Client: The target is the zinc-finger of transposase IS204/IS1001/IS1096/IS1165, from unclassified Candidatus Kentron.

Target sequence: MRDTDLYTRILGVEAPWQVSIVEVEMAKREIVVQVERKTGAKLCCPIRGKESPGYDSRRRRWRHLDTCQYKTILDGNVPRVECPEHGVVTTWVPWAEPNSGFTAMFEALVIDWLKEGTTSAVSRLMGLSWNAIDGMMQRAVKRGLARRGKIRARRLGIDETAFKKRHDYVTIVSDQSGGKVLHVGSDRKKAGLKEWYESLPAGD

Starting minibinder: GEEMEAERRRLRALLEEHAERAQAIIDRAEREGDERQARAMRIIKRSILGLISALDEADEEVLDIIDQYAEYTDRILGSFE

Predicted complex (target, then binder):
């Protein structure tokens, strides 16, 4: 099986998109998957849904789910269109939300990990900044995960149950990022949680 | 060999269950008018079907990759359920 055929299947890529090249960068431990549009594919304004003239294309990269020990990176040119009503707008790709540097599948996996671990632990293990995780959470809320309130509580290492009993969950937060462990049963307030949050190392 | 064929059967059954779970989530999202969730899950279901389609042509290395992706899809589906 060719690697381009494999990644076409793994990614669920459909027309007008295709996988053109798969490259392994051993020194970086990355697999780079080049995605492209087939010639002649129509361009539409993502807001109106109507065909619009092409304006330009911008190179974009997205982190996808890992393949074995390798990071998998999608790389492709994303068209912008000139919409009569909306001006220059970036078209959507089928694998990611607008303005995200991550595929929808990668974001969903990160959100699932946040149900079981702290934001600090997920940030370190997945190599993600706090701002990236925050963006993923906000997009997940828009996708209808809001009914599961647990995602917001887990952003601070607190699930819904521990959020109601805040001090209990806070004590079990691991010192994986060189920060401090918050205490259970202390006279804890939002000042104490704020102090803990501000004491965490930036991104590491 | 016979171990690889048993692994293909296992992965096929698992991924077919994942496709059914994905469809259930799509159906729920459509009933609730949640088009963003429905669209995201349709992408995920296409990936699951793609993995199933690769099983008969997969060598040992590709089966390991499919197995890894089956773990991903299990966790992802759980996050929507």

Consultant: Every structure and outcome here is a computed prediction, not a measurement.

Client: What does E57D+R75V do to the binder?

Consultant: Predicted binding is about the same, so the starting design remains the reference. D57 loses the salt bridge to target R9 but escapes repulsion from D5. V75, in helix 3, still touches target L109 and D112 without arginine's salt bridges to D112 and E116.

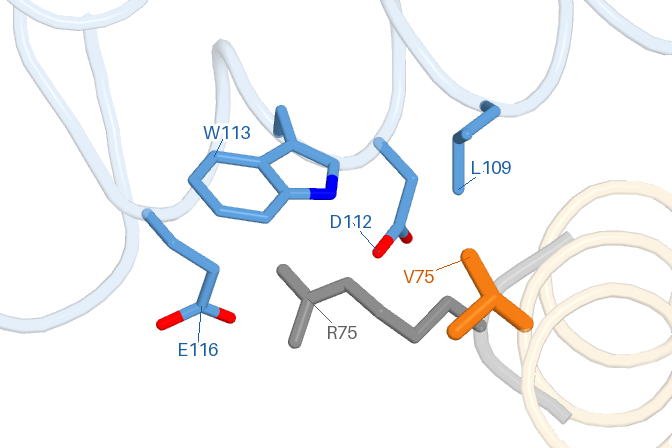
R75V near target L109, D112 and E116, with the old side chain gray, the new orange and target residues blue. Dashes in these pictures mark polar contacts in a single prediction; the text counts only contacts that most of the models share.

Client: And E57W+Y69A?

Consultant: This variant is expected to be a far weaker binder. W57 lies against target L6 and R9 without a salt bridge, while A69 abandons tyrosine's contacts with target I10 and L65. Uncovering that hydrophobic patch is a plausible cost, though either substitution could contribute.

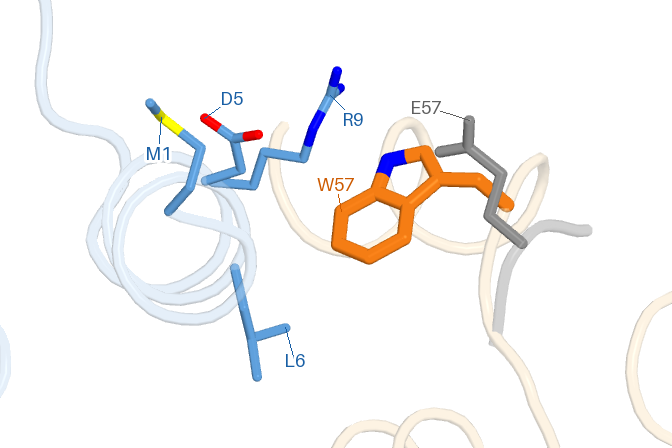
E57W beside target M1, D5, L6 and R9.

Client: How about A54I+R75Y?

Consultant: It is predicted to weaken binding. I54, in helix 2, reaches target R9 as well as M1, but Y75 trades its salt bridges for contact with target R166. The binder shifts, perhaps to accommodate the bulk, and its S53 and E57 lose their bonds to R9.

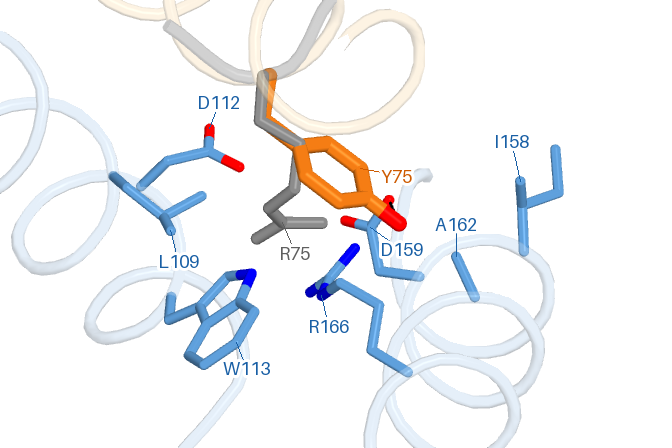
R75Y near target L109, D112 and R166, with the old binder overlaid on the new pose.

Client: What about Q68E+Y69E, in helix 3?

Consultant: That is less likely to bind, by the model. E68 keeps the hydrogen bond to target C68's backbone but leaves T67, and E69 touches I10 but no longer L65. A charged carboxylate is probably a poor replacement for a ring against these hydrocarbon side chains.

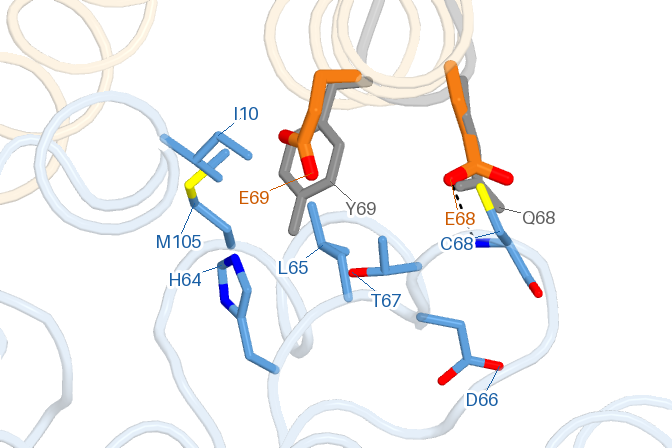
Q68E+Y69E beside target I10, L65, T67 and C68.

Client: What happens with D34N+E57D?

Consultant: The pair is predicted to bind more tightly and becomes the reference. Binder loop residue D34 only grazes the target, whereas N34, whose amide can donate a hydrogen bond, bonds to target R143's backbone. D57 keeps the R9 salt bridge this time and avoids D5. Neither substitution can be credited alone.

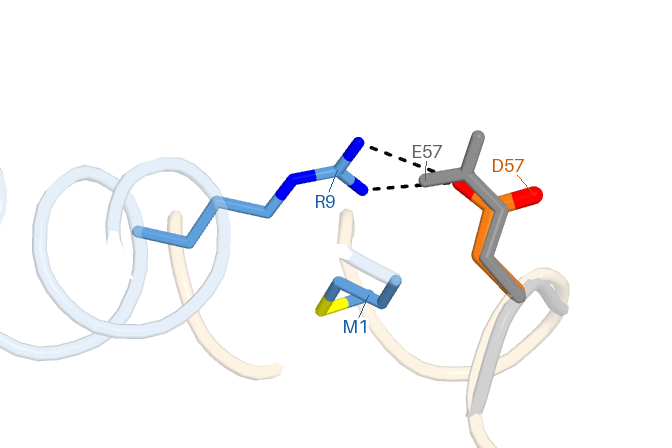
E57D near target M1 and R9, with the old binder overlaid on the new pose.

Client: And A40F+D57E?

Consultant: This is expected to be a stronger binder, so it is the new reference. In helix 2, A40 hardly reaches target R143, while F40 nestles among E97, A104, A108 and R143, plausibly filling space that alanine leaves empty. The restored E57 still pairs with target R9, though near D5 again.

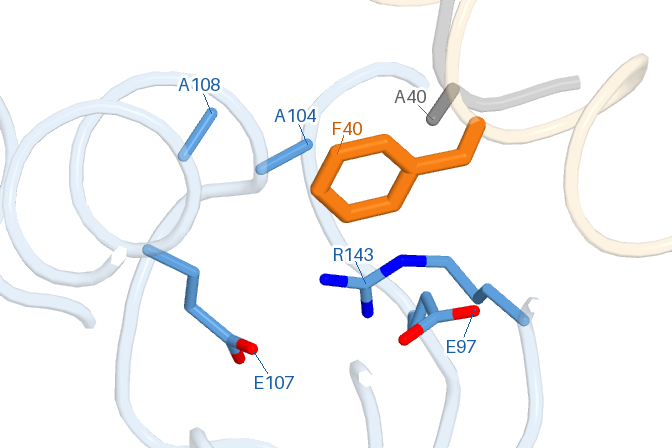
A40F among target E97, A104, A108 and R143.

Client: What does R36N+R75A do?

Consultant: It is expected to hurt. N36 loses the salt bridge to target E97 and contact with K142, while A75 loses the D112 bridge and scarcely reaches L109. The binder shifts, suggesting that at least one of these long side chains helps seat it.

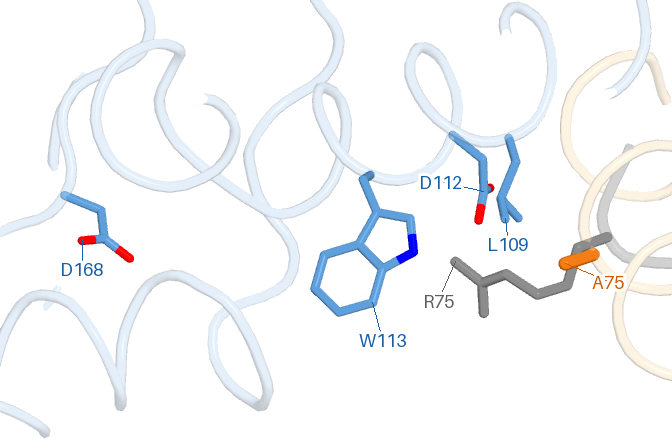
R75A near target L109 and D112.

Client: How does Q37S+F40Y fare?

Consultant: Predicted binding is essentially unchanged. The shorter S37 loses the hydrogen bond to target R143's backbone. Y40 keeps the ring's contacts and adds hydrogen bonds to the backbone of target A104 and A108, so loss and gain may cancel.

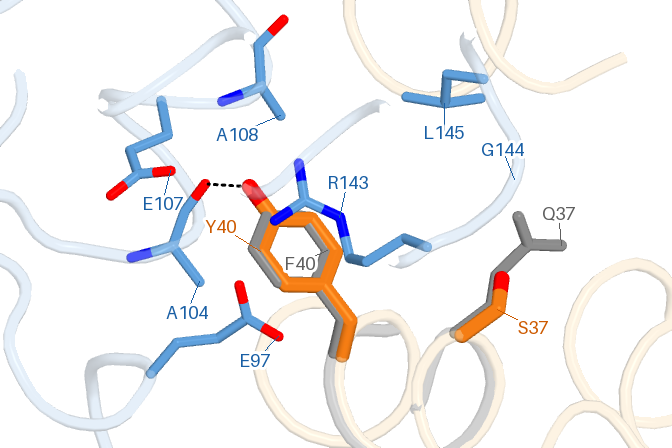
Q37S+F40Y near target E97, A104, A108 and R143.

Client: And I43L+I44M, in helix 2?

Consultant: It is about as likely to bind, by the model. L43 keeps target W95, leaves P94, A96 and A104, and joins M44 against M105. The binder moves and its N34 loses the bond to R143, so contacts seem rearranged rather than improved.

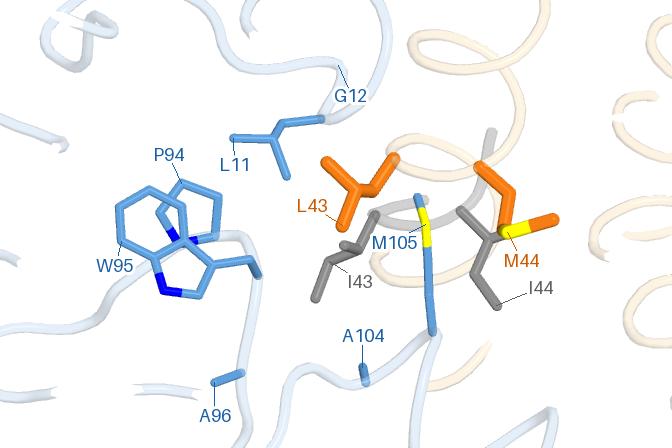
I43L+I44M beside target P94, W95, A104 and M105.

Client: What about R46E+R75M?

Consultant: No real change is predicted. E46 turns a salt bridge with target E14 into repulsion and loses the hydrogen bond to P94's backbone. M75 keeps target L109 without the D112 bridge. The contacts do not explain why this is tolerated.

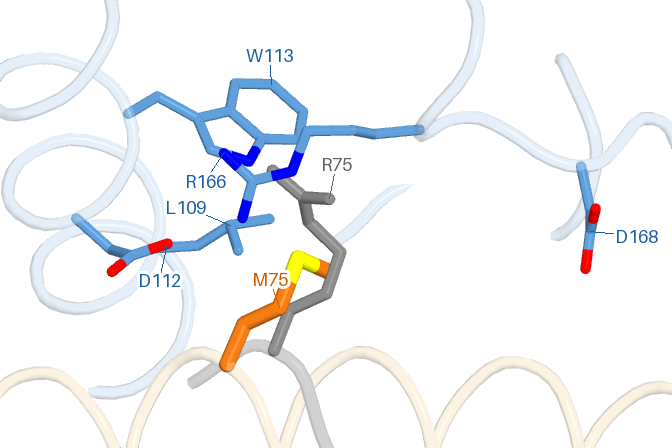
R75M near target L109 and D112.

Client: What comes of E32Y+A54V?

Consultant: It is expected neither to help nor to hurt. Binder position 32, in helix 1, merely brushes the target with either side chain. V54 adds contact with target R9 to that with M1, apparently to little effect.

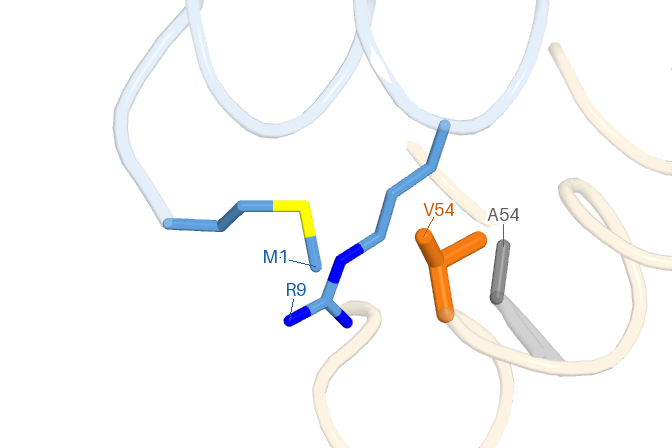
A54V beside target M1 and R9.

Client: And N34D+F40Q?

Consultant: This variant is predicted to bind more weakly. D34 loses the backbone bond to target R143, and Q40 retains only A104 of the ring's partners. Binder Q37 also lets go of R143, suggesting that this whole patch loosens.

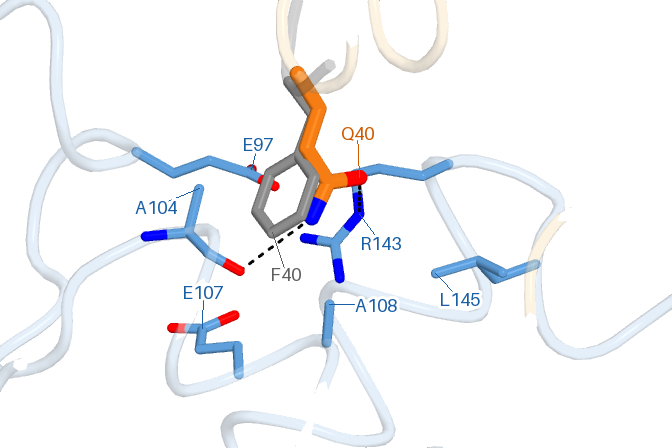
F40Q near target E97, A104, A108 and R143.

Client: How about L51K+D64Y?

Consultant: Predicted binding holds level. K51 preserves leucine's contact with target I10 and adds a hydrogen bond to its backbone. Y64 reaches target C68, where aspartate has no steady partner. Losses elsewhere, including binder Q37's bond to R143, may offset these gains.

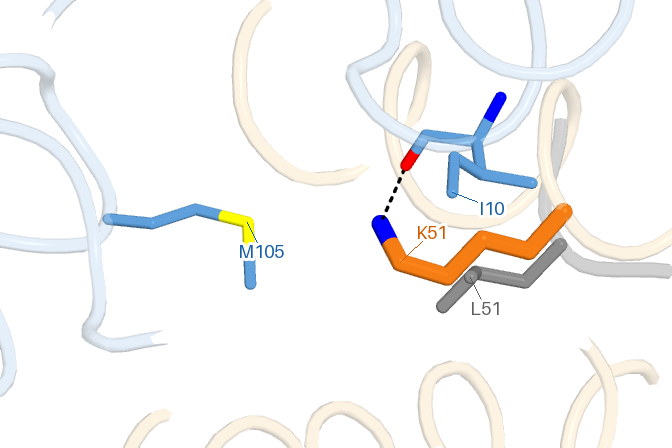
L51K beside target I10 and M105.

Client: What does R46L+R75L do?

Consultant: It is expected to give a weaker binder. The leucines lie against target G12, E14 and L109 but cannot form salt bridges. Since R46E+R75M loses the same bridges without a predicted penalty, the likelier cause is the shifted pose, which separates binder N34 from R143 and F40 from E97.

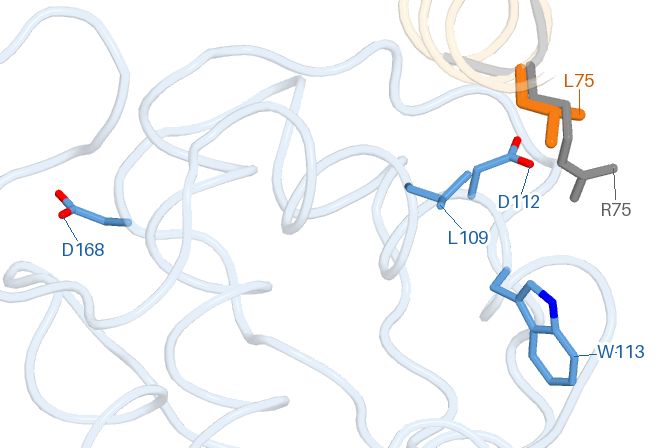
R75L near target L109 and D112.

Client: And E32D+R46P?

Consultant: Binding is predicted to stay much the same. D32 makes no steady contact, and P46 touches target G12 in place of E14 and P94. Proline usually strains a helix, and the contacts do not explain its tolerance here.

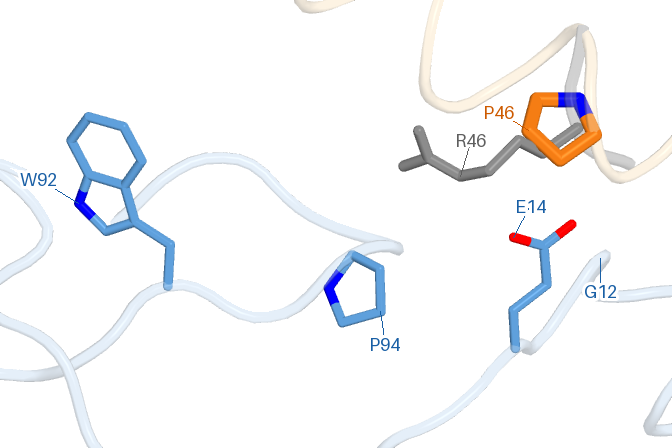
R46P near target G12, E14 and P94.

Client: Which design is best overall?

Consultant: The reference carrying D34N+A40F, with E57 restored. It is predicted to bind far more tightly than the start, with a confidently modelled interface.

Final sequence: GEEMEAERRRLRALLEEHAERAQAIIDRAEREGNERQARFMRIIKRSILGLISALDEADEEVLDIIDQYAEYTDRILGSFE

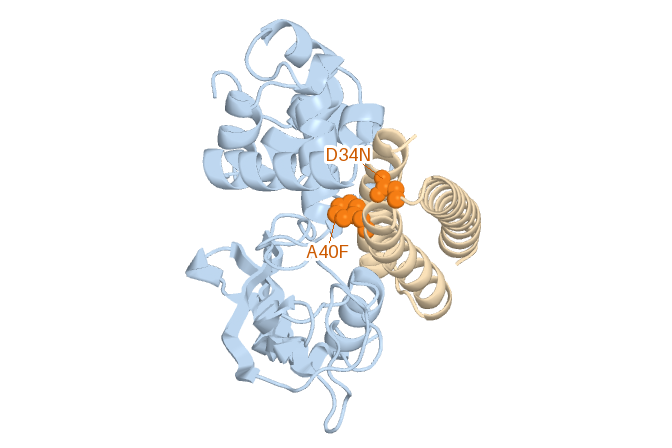
The final complex, with the target pale blue, the binder pale orange and side chains differing from the start as orange spheres.

Client: So what does this target want from a binder?

Consultant: The predictions favor an aromatic ring at binder position 40, against target A104, A108 and R143, with asparagine at 34 bonding to R143's backbone. They also favor keeping Y69 over target I10 and L65. Binder I43, Y72 and I76 supply further hydrophobic contact, while R36 and an acidic residue at 57 pair with target E97 and R9.

The salt bridges of binder R46 and R75 appear dispensable, although variants with tyrosine, alanine or leucine at 75 are predicted to be weaker. Above all, the predictions argue against small or polar replacements for the rings at 40 and 69. Because the substitutions come in pairs, each single-position preference remains an inference.